The target is the UPF0223 protein SGO_1052 from Streptococcus gordonii. Its site combines a helical face, hydrophobic in the middle and charged at one end, with the neighbouring N-terminal loop.

Target sequence: MNKNYSYPLDLSWSTEELASVLSFLNDVEKAYESKVSAQQLLGSYAVFKEVVPSKAEEKRIGREFESVSGYSLYRAVQAAKNTEKGMISLGK

Starting binder sequence: SDEERRRARMYRLVSSYLDVIRQFKARGDDERVRKLRDLLLQAVSEYDDDELRAYVRRKLREIR

Backbone model:
């Protein structure tokens, strides 16, 4: 399993947008590798959606990220939405 | 271990920031370099990891 991979970034994004996307992907990694609060993940997802409002682009980024990491953005976001309060952990 | 995964996650994040900083430096976009440098330093300051912070500062010096 390759633990060293590159994030799917777009250099046309502003510096704040790049940081926001990285923050969201980091939260998805936390959901699979350890745990992250549902509120934290949904918060970073909301900012990510401001950067990538197109559903098609969100799915493309999600496929690229899953191909390198094995982690599904969709599954992580759905788990956060389904949690009333507390932590999500997907990888154990 | 959880700590090993956390460190690997942090080094992936740092590496991503550095790669983007290098690309904007090559384009001569010094404002984006400065902003991304500040964002990277802020991101690592939230983790209690002196080795990670020292690594980041060293790598940033090598770029400038």
């Amino acid at each position: 399993m390759n633990k060293n991979y590159s994030y799917p970034l777009d250099l046309s994004w502003s510096t704040e947008e790049l940081a926001s996307v990285l923050s969201f992907l980091n939260d998805v990694e936390k959901a699979y590798e350890s745990k992250v609060s549902a509120q934290q993940l949904l918060g970073s997802y909301a900012v990510f959606k401001e950067v990538v409002p197109s559903k098609a682009e969100e799915k493309r980024i999600g496929r690229e990220f899953e191909s390198v990491s094995g982690y599904s953005l969709y599954r992580a976001v759905q788990a956060a939405k389904n949690t009333e309060k507390g932590m999500i952990s997907l990888g154990k | 271990s959880d700590e090993e995964r956390r460190r690997a996650r942090m080094y992936r994040l740092v590496s991503s920031y550095l790669d983007v900083i290098r690309q904007f430096k090559a384009r001569g976009d010094d404002e984006r370099v400065r902003k991304l440098r500040d964002l990277l330093l802020q991101a690592v300051s939230e983790y209690d990891d002196d080795e990670l912070r020292a690594y980041v500062r060293r790598k940033l010096r090598e770029i400038r």

The binder is a 64-residue helical minibinder that meets the site through its first two helices. Each candidate adds mutations to the running best, initially the starting design. All structures and outcomes, whether gains, losses or ties, are computed rather than measured.

## Candidate 1

The binder takes tyrosine in place of Arg5, tryptophan in place of Tyr17 and methionine in place of Arg27. Originally, Arg5 hydrogen-bonds to the backbone of target Glu33, Tyr17 rests on target Ala19 and Leu22, and Arg27 grazes target Leu11.

The candidate underperforms the start in silico. Binder Tyr5 hydrogen-bonds to target Lys3 and binder Trp17 reaches target Leu18, but the backbone hydrogen bond disappears and binder Leu13 leaves target Leu22. The bulky rings may disturb how helix 1 sits.

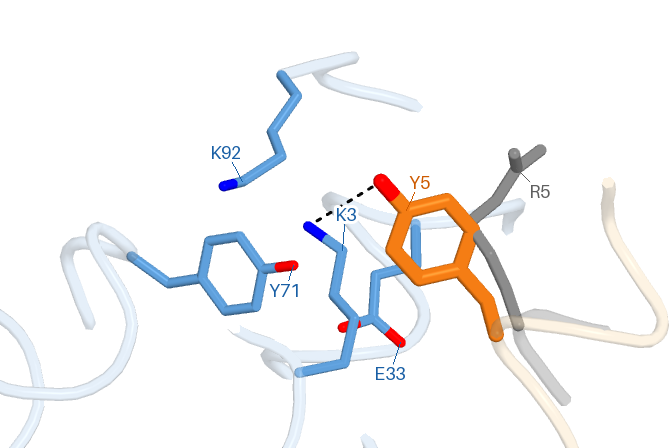
Tyrosine (orange, new) in place of binder Arg5 (gray, old), with target Lys3, Glu33, Tyr71 and Lys92 (blue). Each close-up shows one of several predicted models, with close polar atoms joined by dashes; the text counts only contacts that most of the models share.

## Candidate 2

The mutations are histidine in place of Arg5, tyrosine in place of Ser16, leucine in place of Gln23 and asparagine in place of Leu36. The old residues touch target Glu33, Tyr7, Leu11 and Thr15, respectively.

In silico, the result roughly matches the running best, which is retained. Binder Tyr16 spans target Tyr7, Leu9 and Leu22, but binder Leu13 and Val20 lose hydrophobic contacts and Asn36 only brushes target Thr15. Gains and losses may cancel.

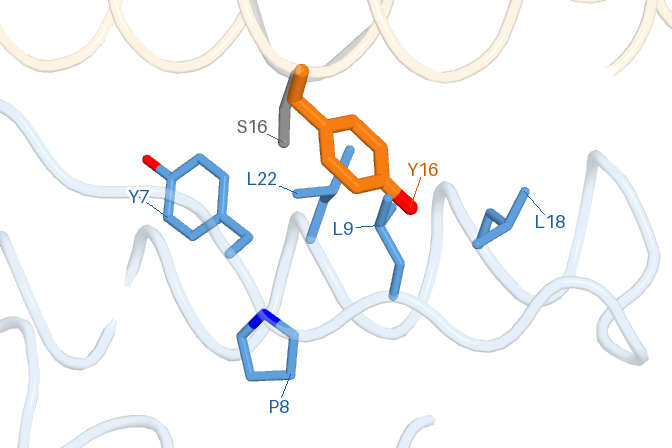
Tyrosine in place of binder Ser16, with target Tyr7, Leu9 and Leu22.

## Candidate 3

This candidate has glutamate in place of Asp2, alanine in place of Val20 and glutamine in place of Arg64. Of the three, only Val20 makes substantial contact, with target Leu11.

Computed performance is essentially unchanged, and nothing is kept. Binder Ala20 meets target Leu18 instead, and binder Glu2 hydrogen-bonds to target Ser34, perhaps offsetting the smaller hydrophobic side chain.

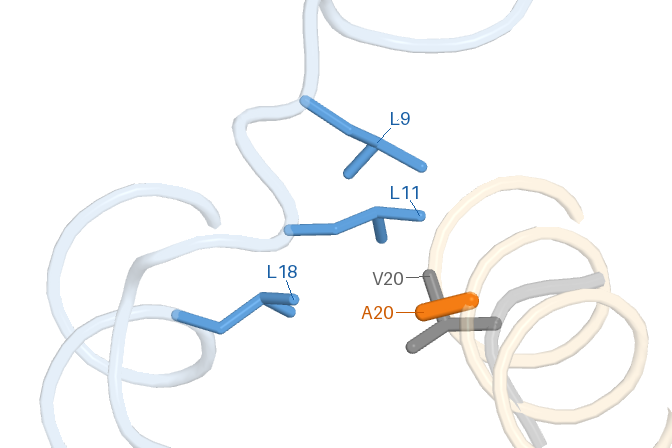
Alanine in place of binder Val20, with target Leu9, Leu11 and Leu18.

## Candidate 4

Glutamate appears in place of each of Asp2, Arg12 and Arg27, and tryptophan in place of Ser16. Binder Arg12 forms salt bridges with target Glu29 and Glu33 and hydrogen bonds with target Tyr5 and the Lys3 backbone. Binder Ser16 touches target Tyr7, while the other two barely reach the target.

The candidate underperforms by a wide margin in silico, with no reliable bound arrangement. A likely cause is the charge reversal at position 12, which would set a carboxylate against acidic residues, although the tryptophan could also crowd the interface.

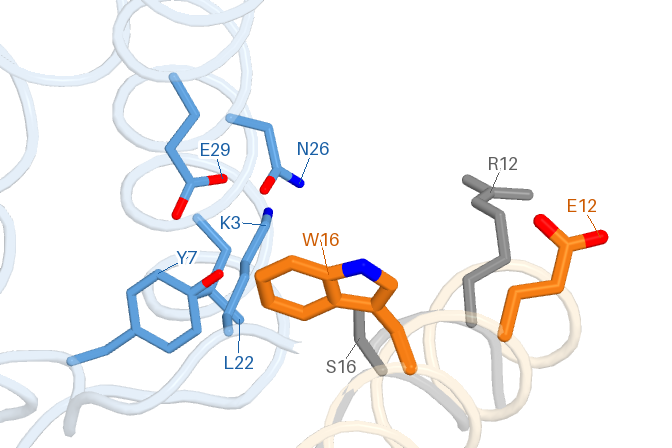
Glutamate in place of binder Arg12 and tryptophan in place of Ser16, with the old binder overlaid on the new pose and target Lys3, Tyr7 and Glu29 shown.

## Candidate 5

The binder receives tyrosine in place of Gln23, histidine in place of Lys35 and tyrosine in place of Leu36. Gln23 lies against target Leu11, and the other two against target Thr15.

In silico it falls far short of the running best and cannot be placed with confidence. The added rings may not fit where the binder's helices meet the target, but no single mutation can be blamed.

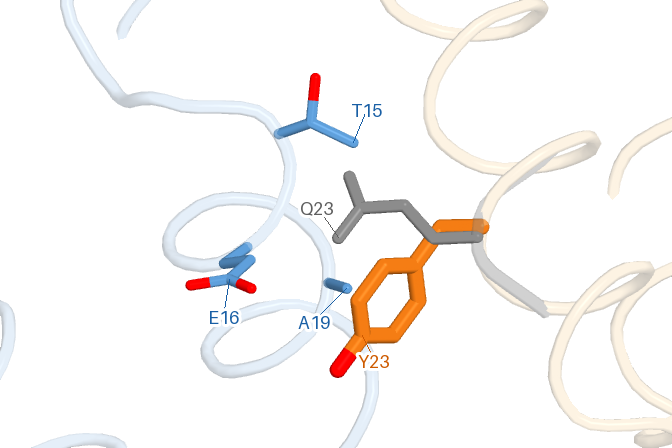
Tyrosine in place of binder Gln23, with the old binder overlaid on the new pose and target Thr15, Glu16 and Ala19 shown.

## Candidate 6

Here the binder has alanine in place of Ser16, histidine in place of Asp30 and lysine in place of Arg32. Ser16 touches target Tyr7, Arg32 touches target Thr15, and Asp30 has no stable target partner.

The candidate outperforms the start in silico and becomes the running best. Its contacts are unchanged and do not explain the gain. Alanine favors helices more than serine does and may better suit the neighbouring aromatic ring, but its contribution is not isolated.

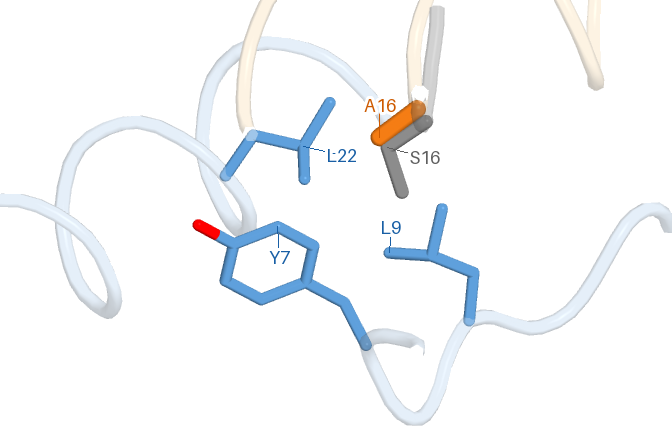
Alanine in place of binder Ser16, with target Tyr7, Leu9 and Leu22.

## Candidate 7

Two reversions, serine in place of Ala16 and arginine in place of Lys32, accompany proline in place of Glu46. The first two positions contact target Tyr7 and Thr15, respectively; the third lies outside the interface.

This combination underperforms in silico. Both reverted residues keep their partners. The loss is consistent with a benefit from binder Ala16 or Lys32, but proline could also destabilize helix 2.

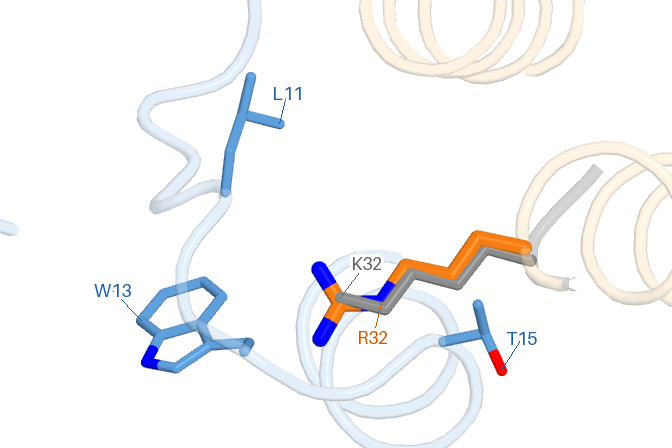
Arginine in place of binder Lys32, with target Leu11, Trp13 and Thr15.

## Candidate 8

The mutations are glutamate in place of Lys35, glycine in place of Asp48 and threonine in place of Lys59. Only Lys35 steadily touches the target, at Thr15.

The candidate is about level with the running best in silico and is set aside. Binder Glu35 adds a hydrogen bond to target Thr15, perhaps worth little because water competes for the same groups.

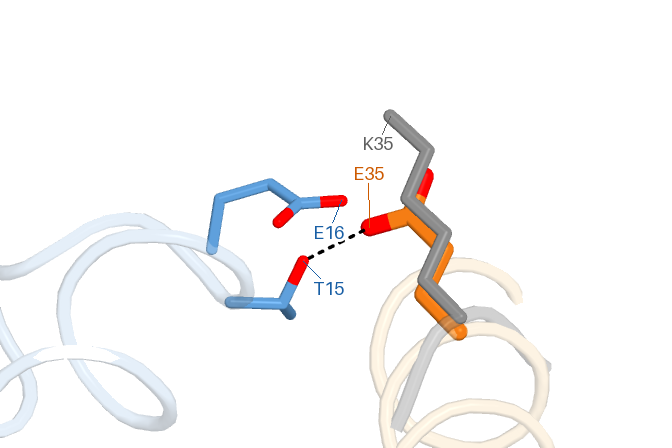
Glutamate in place of binder Lys35, with target Thr15 and Glu16.

## Candidate 9

The binder carries aspartate in place of Arg5, isoleucine in place of Arg9, leucine in place of Arg12 and asparagine in place of Lys32. The arginines gather around target Glu33, with Arg9 and Arg12 forming salt bridges, while Lys32 touches target Thr15.

It underperforms heavily in silico, and no dependable pose emerges. Removing the positive charges facing target Glu29 and Glu33 is the probable cause, echoing candidate 4.

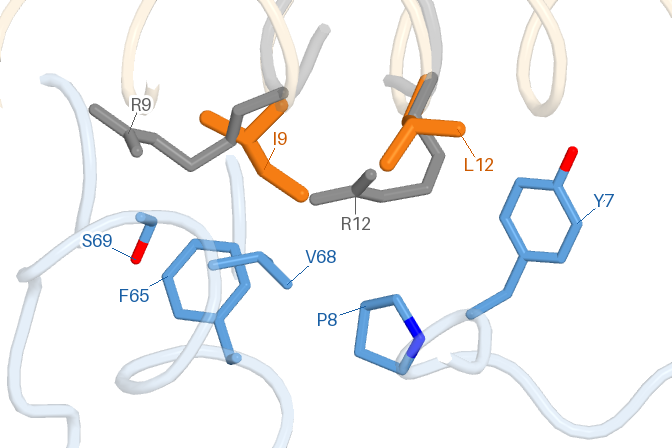
Isoleucine in place of binder Arg9 and leucine in place of Arg12, with the old binder overlaid on the new pose and target Tyr7, Pro8 and Phe65 shown.

## Candidate 10

Glutamate stands in place of each of Asp2, Arg6 and Lys35. Beforehand, Asp2 grazes target Glu33 and Lys92, Arg6 has no steady contact, and Lys35 meets target Thr15.

No clear difference results in silico, so the running best stays. Binder Glu35 again hydrogen-bonds to target Thr15, but repulsion from nearby target Glu16 may offset this.

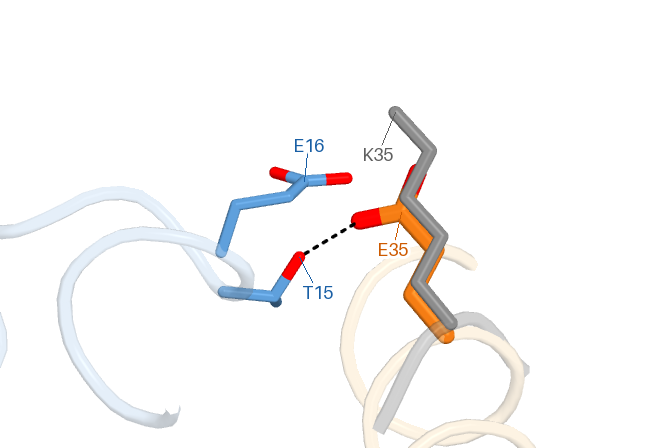
Glutamate in place of binder Lys35, beside target Thr15 and Glu16.

## Candidate 11

This candidate puts tyrosine in place of Arg9, valine in place of Phe24 and serine in place of Lys32. Arg9 pairs with target Glu33, Phe24 covers target Leu11 and Leu18, and Lys32 lies on target Thr15.

In silico, it underperforms the running best. Binder Tyr9 still touches target Glu33 but cannot form a salt bridge, Val24 loses steady contact, and Ser32 scarcely reaches target Thr15. Lost charge and lost reach may both contribute.

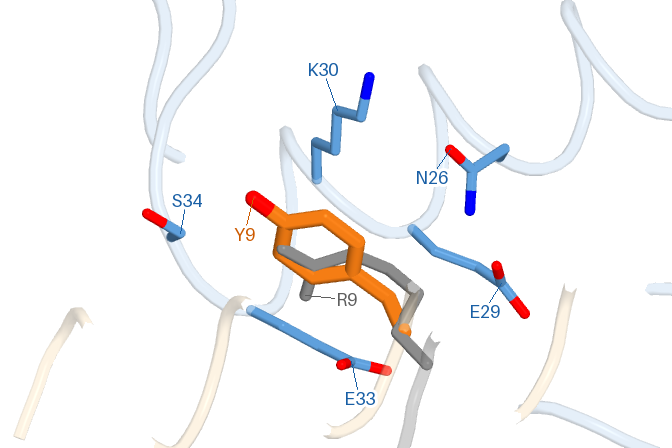
Tyrosine in place of binder Arg9, with target Asn26, Glu29, Lys30 and Glu33.

## Candidate 12

The binder takes leucine in place of Val14, alanine in place of Arg37 and lysine in place of Gln42. None of the old residues contacts the target consistently.

The outcome is a near tie in silico, and the mutations are dropped. The new side chains also stay off the interface, which probably explains the tolerance.

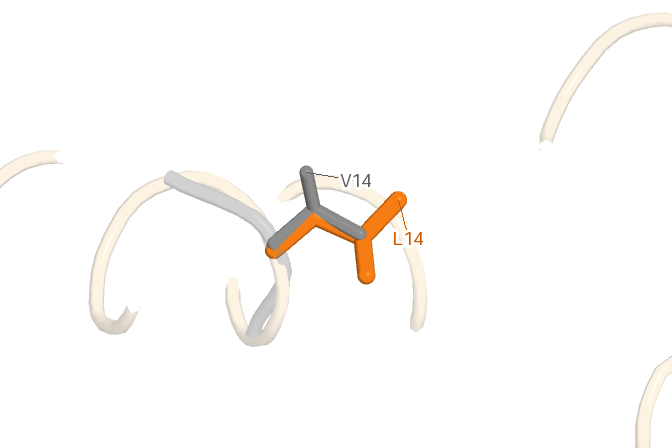
Leucine in place of binder Val14, with no target residue close enough to show.

## Candidate 13

The mutations are leucine in place of Val20, glutamate in place of Lys35 and serine in place of Arg37. Val20 touches target Leu11, Lys35 touches target Thr15, and Arg37 lacks a target partner.

The candidate slightly outperforms the running best in silico, and all three are carried forward. Binder Leu20 lies against target Leu9 and Leu18, while binder Glu35 and Lys32 hydrogen-bond to target Thr15 and the Trp13 backbone, respectively. Since Glu35 appears in two neutral candidates, fuller hydrophobic packing by leucine is a plausible, unproven explanation.

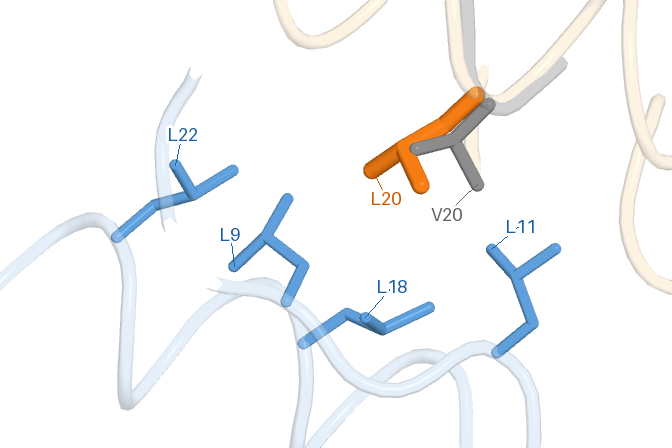
Leucine in place of binder Val20, with target Leu9, Leu11, Leu18 and Leu22.

## Candidate 14

The binder receives glutamate in place of Asp2, alanine in place of Met10, glutamate in place of Gln23 and isoleucine in place of Leu39. Asp2 grazes target Glu33, Met10 has no steady contact, and Gln23 and Leu39 touch target Leu11 and Thr15, respectively.

This set outperforms the running best in silico and is kept. Binder Ile39 and Tyr17 both gain contact with target Ala19, while binder Glu23 stays on target Leu11. Closer packing around the small alanine may help, though the four mutations cannot be separated.

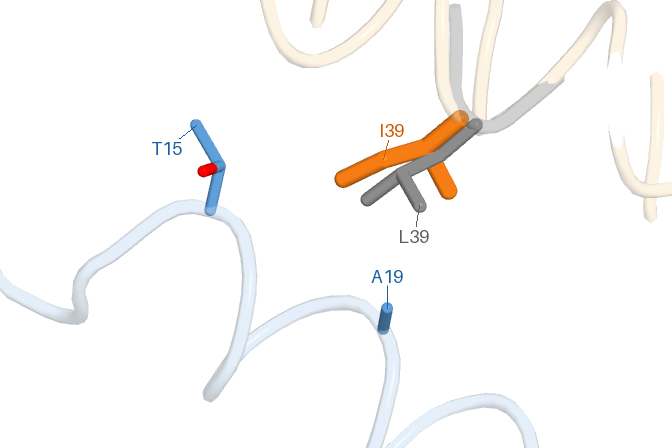
Isoleucine in place of binder Leu39, with target Thr15 and Ala19.

## The resulting design

Candidate 14, which includes the mutations of candidates 6 and 13, is the overall best. It far outperforms the start in silico, and its interface is predicted with confidence.

Final binder sequence: SEEERRRARAYRLVSAYLDLIREFKARGDHEKVRELSDILLQAVSEYDDDELRAYVRRKLREIR

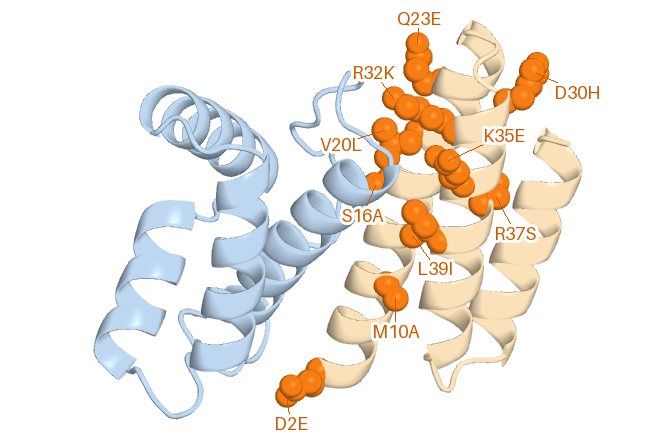
The final complex, with the target pale blue, the binder pale orange and side chains that differ from the start as orange spheres.

The predictions favor arginines at binder positions 9 and 12, facing target Glu29 and Glu33, with Arg12 also engaging target Tyr5 and Tyr7. Further along helix 1, they favor alanine at 16 and a hydrophobic strip of Leu13, Tyr17, Leu20 and Phe24 over the target's leucines. On helix 2, the preferred combination is Lys32, Glu35, Leu36 and Ile39 around target Thr15, with Ile39 reaching target Ala19.

Because the mutations come in groups, individual preferences remain inferences. The predictions argue against removing the positive charge at binder positions 9 and 12, shortening 24 and 32, introducing rings together at 23, 35 and 36, or placing proline in helix 2.